# Nanobody substitutions at a BamD-like protein surface

An arginine set among acidic side chains marks this site on the target, an outer membrane lipoprotein BamD-like domain-containing protein from unclassified Elusimicrobiota. The binder is a nanobody (VHH), and residues are numbered sequentially along each chain, not by an antibody scheme. Every binding outcome rests on a computed assessment of a predicted structure, and neither is measured.

Target sequence: MRNFFLALALFIGAMVWLRDWAATGKMDNFIAAREDPDATPAVLDLLARMHDTFGEDELAVHYAKWLIRDYPGWKGEDRTRYRLGLKYEGMGRRDLAKEQFDVLKDSFTHTNYGKLGRIKSDSYRY

Starting nanobody: EVQLVESGGGLVQAGGSLRLSCAASGFTLSDYSNYWYRQAPGKEREWVAAIYKNGKTSYADSVKGRFTISRDNSKNTVYLQMNSLKPEDTAVYYCNVVNILPGDDAIEYWGQGTQVTVSS

Modelled complex:
Amino acid sequence: MRNFFLALALFIGAMVWLRDWAATGKMDNFIAAREDPDATPAVLDLLARMHDTFGEDELAVHYAKWLIRDYPGWKGEDRTRYRLGLKYEGMGRRDLAKEQFDVLKDSFTHTNYGKLGRIKSDSYRY
Amino acid sequence: EVQLVESGGGLVQAGGSLRLSCAASGFTLSDYSNYWYRQAPGKEREWVAAIYKNGKTSYADSVKGRFTISRDNSKNTVYLQMNSLKPEDTAVYYCNVVNILPGDDAIEYWGQGTQVTVSS
Repeated sequence: MRNFFLALALFIGAMVWLRDWAATGKMDNFIAAREDPDATPAVLDLLARMHDTFGEDELAVHYAKWLIRDYPGWKGEDRTRYRLGLKYEGMGRRDLAKEQFDVLKDSFTHTNYGKLGRIKSDSYRY
Repeated sequence: EVQLVESGGGLVQAGGSLRLSCAASGFTLSDYSNYWYRQAPGKEREWVAAIYKNGKTSYADSVKGRFTISRDNSKNTVYLQMNSLKPEDTAVYYCNVVNILPGDDAIEYWGQGTQVTVSS
């Protein structure tokens, strides 16, 4: 019991530290100095998903946008665009959400996330 | 002043080749990843190729094996060699550089575009 709570406290402390490092730009500088198309997309995807999970919307959007912008054609691009679109919807940015769903409809026609994006894009016609 | 200037577009027969150039001024291209995008009339702008800071390259599936991106650091210029051109490659081609800023949106630089037309 005590070991579980200690481990949880250390995990929370590590997450707070990583959030602070990302917010101050130190994480961005570290990643930018070491960019590699074989590795960096996975790191950006993880950061976007972690910040999304903890409700840190601006940081989640930041890393998702970086991933899509710098690593087009990455294997998880369709998933990342769909999650970003949903995040923009939750933030009240329907214009930015529609932009992501339109890309999914037009460019990812055969993937599950592309089909989900098409459903979302079509719902914006009204 | 930061500028990106594309050149080398034109009219070519299907199966032909073109080489696009993007000359940069006001900054060093090799400090950033460099991209080619294209936009056909009535369509969304679409990524074509990238060359990263470390020299690795990536390509959209639709152009793999036909297009080659390269960079000449001595001329501060990025190139797109386009071989085996098809009518569906017809588009305005743009070069793009992104400058990532911590805590802010990225600053993007785009060239003016160069028209590529592939006749059947």

The arginine, target Arg69, lies on a helix with Trp66 and Asp70, near loops spanning Glu35 to Asp38 and Tyr71 to Gly73. Each step alters the incumbent, the best design so far, and is compared with it.

## The target's helix and neighbouring loops

Step 1 makes Y52V/I100A. Binder Tyr52, in CDR2, rests against target Pro37 and Tyr71 and hydrogen-bonds to the Asp70 backbone, while Ile100, in CDR3, lies on target Trp66. The variant is dropped, with far worse predicted binding. It cannot be placed reliably on the target. Both substitutions shrink a contacting side chain, so lost packing is a likely cause.

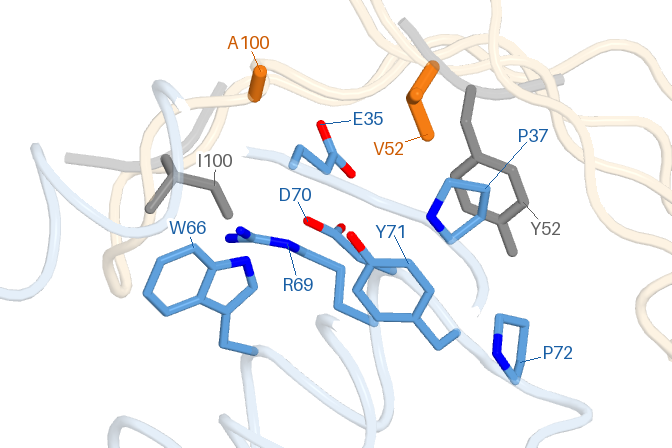
Y52V/I100A, with old side chains in gray, new ones in orange and target residues, including Pro37, Trp66 and Tyr71, in blue. In every panel, a dashed line is a polar contact in that particular model; only those that persist from model to model count as bonds in the text.

Step 2 makes Y35L/G103R. Tyr35, in CDR1, covers target Asp70 and Pro72 and hydrogen-bonds to the aspartate's side chain and backbone. Gly103, in CDR3, grazes target Asp28. Swapped into the incumbent, the pair leaves predicted binding about the same and is not kept. Leu35 retains only Pro72, whereas Arg103 forms a salt bridge with target Asp28, bonds to the Ala22 backbone and lies against Leu59 and His62. A gain at one position may offset a loss at the other.

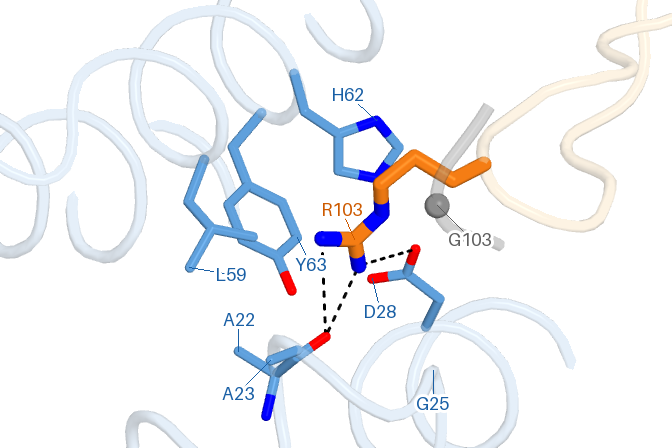
G103R with target Ala22, Asp28, Leu59 and His62.

Step 3 makes S33I/K53N. Ser33, in CDR1, just reaches target Glu35, while Lys53, in CDR2, forms a salt bridge with that glutamate and bonds to the target's Ala32 backbone. With these substitutions, predicted binding goes down sharply. No dependable complex emerges. Removing a positive charge and adding a hydrophobic group beside Glu35 could each contribute.

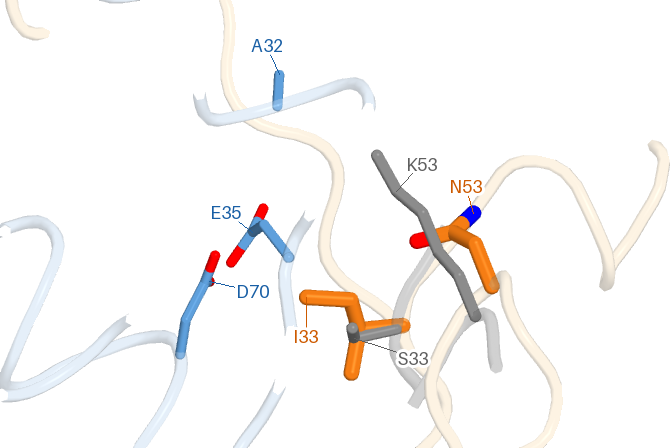
S33I/K53N with target Ala32, Glu35 and Asp70.

Step 4 makes Y52G alone, replacing the binder tyrosine that contacts target Pro37, Tyr71 and Asp70. The variant is predicted to bind far worse and is dropped. Its placement is uncertain, but the loss traces to this one position. Glycine offers neither ring nor hydroxyl, probably leaving the space between the two target loops unfilled.

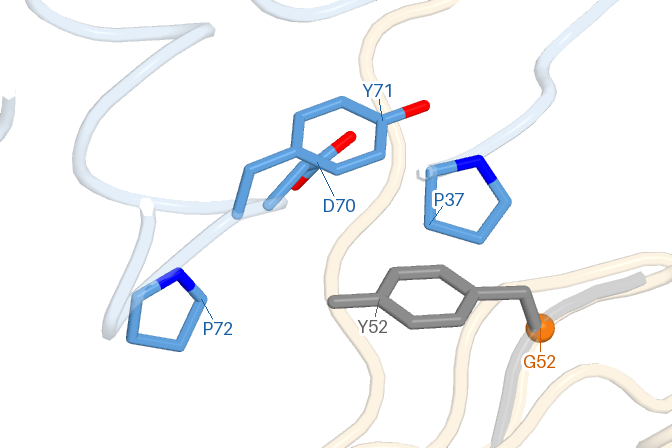
Y52G, laid onto the earlier design's pose, with target Pro37, Asp70, Tyr71 and Pro72.

Step 5 makes Y35E/V98R. Binder Tyr35 sits on target Asp70 and Pro72, and Val98, in CDR3, leans on target Arg69. Placed in the incumbent, the pair severely impairs predicted binding. The model settles on no clear arrangement. Repulsion between the new glutamate and target Asp70 is plausible, and the effect of binder Arg98 cannot be separated from it.

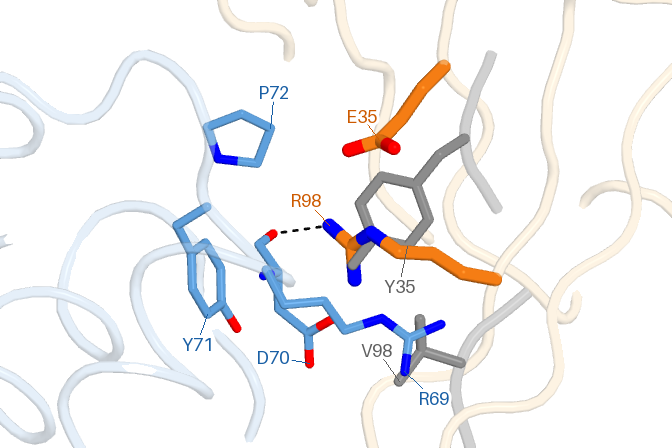
Y35E/V98R with target Arg69, Asp70, Tyr71 and Pro72.

Step 6 makes V98K/P102K in CDR3, where Val98 contacts target Arg69 and Pro102 contacts target Asp28. Predicted binding goes up greatly, and the variant becomes the incumbent. Lys98 still lies against Arg69, while Lys102 only brushes target Asp28 and His62. The backbones of binder Asn99 and Ile107 gain hydrogen bonds to Arg69, although binder Lys53 loses its salt bridge. CDR3 appears to settle more closely around the arginine.

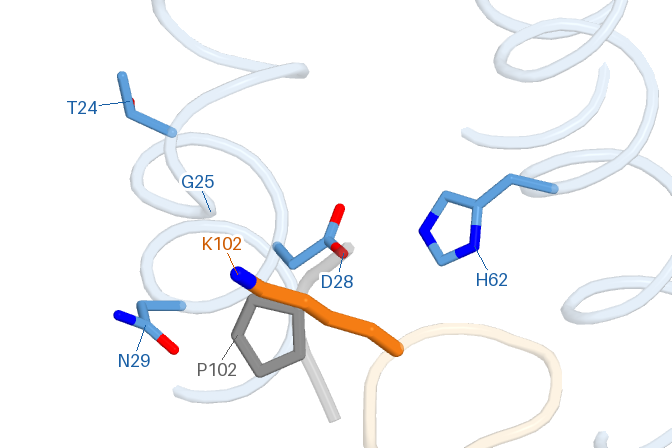
P102K with target Asp28, Asn29 and His62.

## Around target Glu35, Arg69 and Asp70

Step 7 makes Y35D/D104A. Binder Tyr35 covers target Asp70 and Pro72 and bonds to the Asp70 backbone, while Asp104, in CDR3, has no lasting contact. The variant is dropped, as it is expected to bind far worse. Asp35 scarcely reaches Pro72, and the Ala104 backbone bonds to target Arg69. Binder Tyr52 and Asn99 lose hydrogen bonds, and Ile100 leaves target Trp66. A short acid facing Asp70 probably unsettles the wider interface.

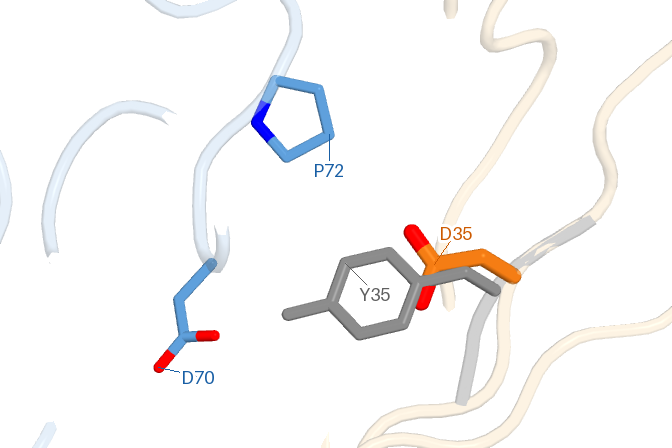
Y35D with target Asp70 and Pro72.

Step 8 makes S33K, at the CDR1 serine that skims target Glu35. In the incumbent, this substitution boosts predicted binding and is carried forward. Lys33 lies against target Glu35 and Asp70 and forms salt bridges with both. Binder Lys53 regains its bridge to Glu35, and Lys56 adds packing against target Asp36. Pairing with two acids apparently outweighs the new lysine's closeness to positively charged target Arg69.

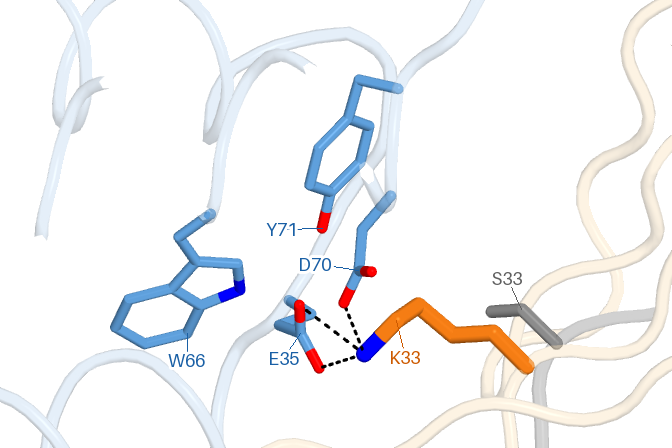
S33K with target Glu35, Trp66, Asp70 and Tyr71.

Step 9 makes Y52M/A106D. Binder Tyr52 spans target Pro37, Tyr71 and the Asp70 backbone, while Ala106, in CDR3, now has no steady partner. Predicted binding goes down. Met52 meets target Glu35 and Pro37 but lacks the Tyr71 contact and the hydrogen bond, and the new aspartate rests on target Arg69 without a salt bridge. Added contacts from binder Asn54 and Ser58 seem unable to make up for the tyrosine.

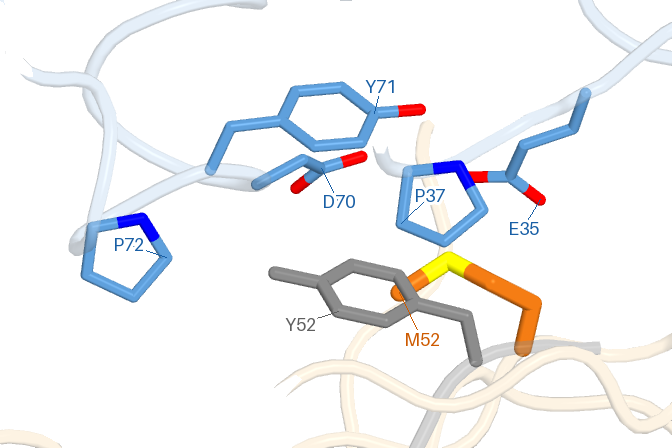
Y52M with target Glu35, Pro37, Asp70 and Tyr71.

Step 10 makes K98Y, replacing the CDR3 lysine that lies along target Arg69. The variant is predicted to bind worse and is set aside. Tyr98 contacts target Arg69 and Asp70, and binder Tyr37, Asn96 and Glu108 gain polar contacts with the arginine, but the Asn99 backbone bond disappears. The contacts alone do not explain the decline, though that bond or the lysine's charge may matter more than the additions.

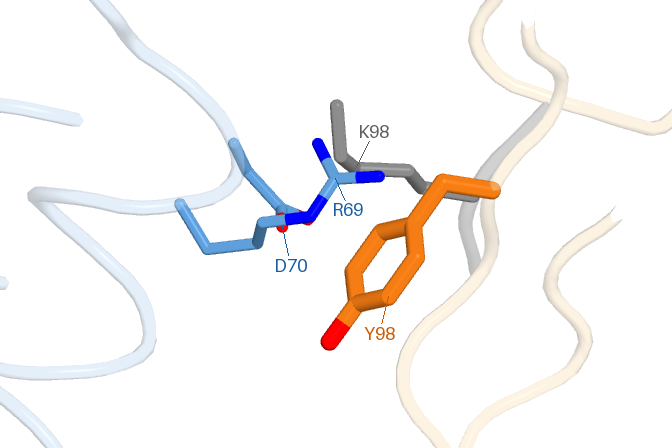
K98Y with target Arg69 and Asp70.

Step 11 makes Y35E/N54R/G103T. Binder Tyr35 rests on target Asp70 and Pro72, Asn54 in CDR2 skirts target Glu35 to Pro37, and binder Gly103 has no stable contact. Together, the substitutions greatly impair modelled binding. No trustworthy complex results. The three effects are inseparable, but the pattern matches steps 5 and 7, which also put an acid opposite Asp70.

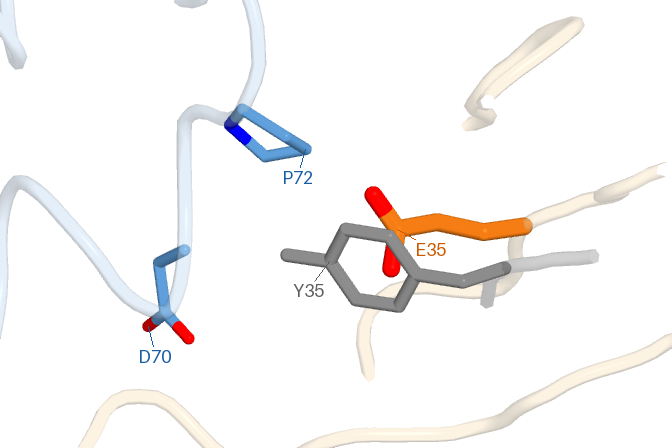
Y35E with target Asp70 and Pro72.

Step 12 makes K98V, returning the binder lysine beside target Arg69 to the starting residue. Predicted binding goes down. Val98 only grazes target Arg69 and Asp70, and binder Asn99 again loses its backbone bond. Since both valine and tyrosine forfeit this bond, lysine may help hold the neighbouring backbone in place, besides complementing an acidic surface.

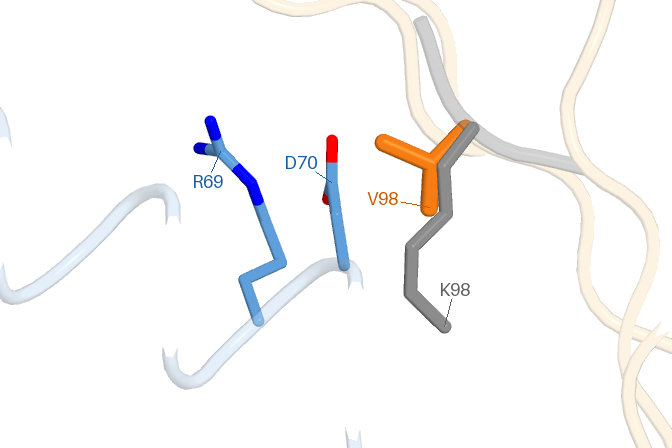
K98V with target Arg69 and Asp70.

## The CDR3 tip and the binder's aromatic contacts

Step 13 makes S58T/K102P/I107Y. None of the old residues, Ser58 in CDR2 or Lys102 and Ile107 in CDR3, holds a consistent contact in the incumbent. The variant is predicted to bind better and becomes the incumbent. Pro102 nestles against target Asp28, His62 and Trp66, and Thr58 lightly touches target Pro37. The backbones of binder Tyr107 and Leu101 and the side chain of Asn99 gain bonds to target Arg69, while binder Lys53 loses its salt bridge. Proline may stiffen the loop in a suitable shape, though no substitution is tested alone.

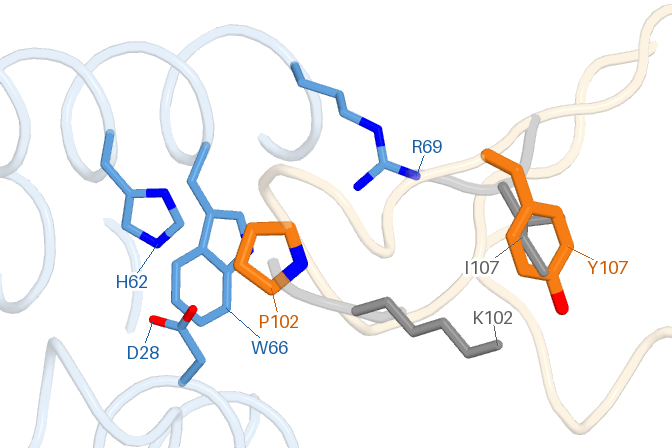
K102P/I107Y, with the old binder laid onto the new pose, beside target Asp28, His62, Trp66 and Arg69.

Step 14 makes K33H/Y52L/P102S. Binder Lys33 bridges target Glu35 and Asp70, Tyr52 contacts both as well as Pro37 and Tyr71, and Pro102 sits on target Asp28, His62 and Trp66. Swapped in, the three impair predicted binding. His33 hydrogen-bonds to Glu35 and touches Asp70 without salt bridges, Leu52 keeps only Glu35 and Pro37, and Ser102 has no steady contact. Any of these losses could contribute.

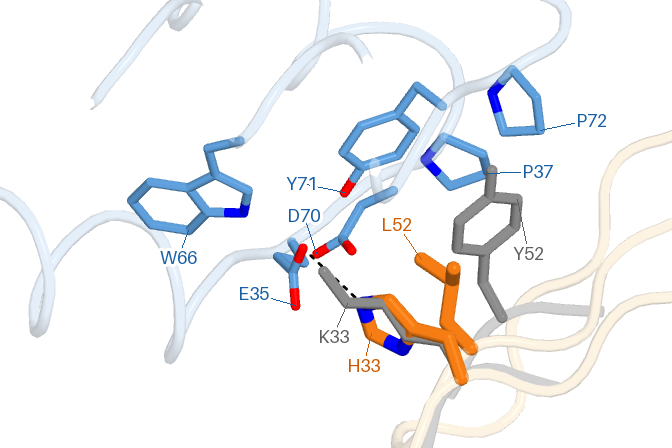
K33H/Y52L with target Glu35, Pro37, Asp70 and Tyr71.

Step 15 makes K33S/L101S/P102Y. Binder Lys33 pairs with its two acids, the Leu101 backbone bonds to target Arg69, and Pro102 meets target Asp28, His62 and Trp66. Expected binding goes down. Ser33 offers just a hydrogen bond to target Glu35, Ser101 disengages, and Tyr102 contacts only Asp28. With binder Tyr52 intact, the decline probably reflects lost salt bridges, a looser CDR3, or both.

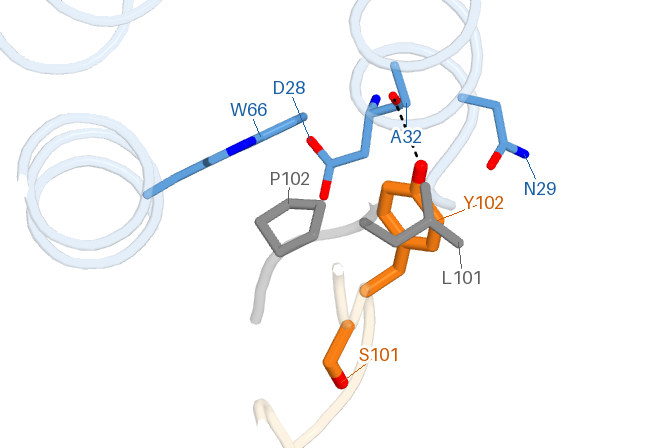
L101S/P102Y, with the old binder laid onto the new pose, beside target Asp28, Asn29, Ala32 and Trp66.

Step 16 makes Y35F/Y52W. Both binder tyrosines hydrogen-bond to the target's Asp70 backbone while their rings rest on the adjoining loops. The variant is dropped, with weaker predicted binding. Phe35 keeps only target Pro72, and Trp52 covers target Glu35, Pro37, Asp70 and Tyr71, but neither bonds to the backbone. Aromatic bulk alone seems not to replace the pair of hydroxyls.

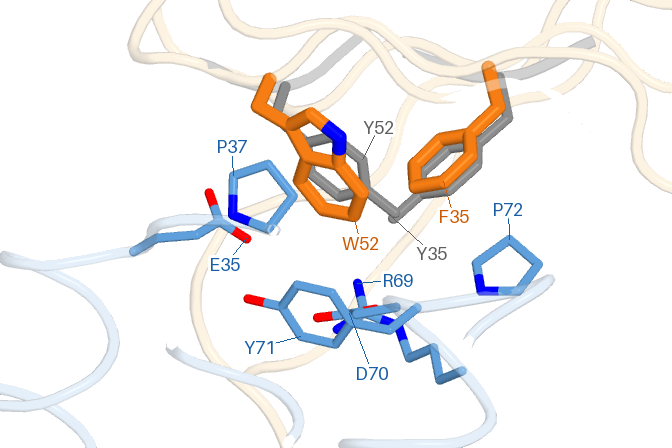
Y35F/Y52W with target Glu35, Pro37, Asp70, Tyr71 and Pro72.

## The whole interface

The best design is the incumbent from step 13. It differs from the start by S33K/S58T/V98K/I107Y and is predicted to bind far better, through a confidently modelled interface.

Final nanobody: EVQLVESGGGLVQAGGSLRLSCAASGFTLSDYKNYWYRQAPGKEREWVAAIYKNGKTTYADSVKGRFTISRDNSKNTVYLQMNSLKPEDTAVYYCNVKNILPGDDAYEYWGQGTQVTVSS

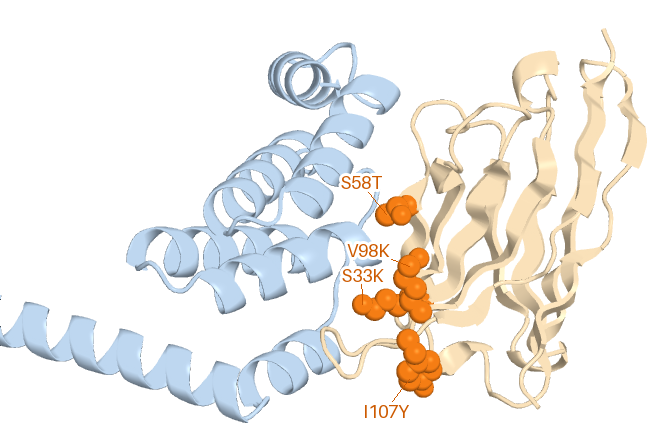
The whole final complex, with the target in pale blue, the binder in pale orange and side chains that differ from the start as orange spheres.

The predictions favor a binder that meets the target's acids with lysines and surrounds its Arg69 with hydrogen bonds. Lysine at binder position 33 reaches both target Glu35 and Asp70, and lysine at 98 outranks valine and tyrosine. Binder positions 99, 101 and 107 hold the arginine largely through their backbones, so loop shape probably matters there. Proline at 102 accompanies the fullest packing against target Asp28, His62 and Trp66. Binder Lys56 pairs with target Asp36 and Asp38, and framework Trp47 covers target Pro72 and Gly73, though neither is varied.

The predictions also favor tyrosine at binder positions 35 and 52, each supplying a ring for packing and a hydroxyl for the target's Asp70 backbone, although leucine at 35 is tolerated alongside G103R. They argue against glycine at 52 and, on the evidence of combined substitutions, against an acid at 35, an aliphatic residue at 52, loss of the charge at 33, or removal of both tyrosine hydroxyls.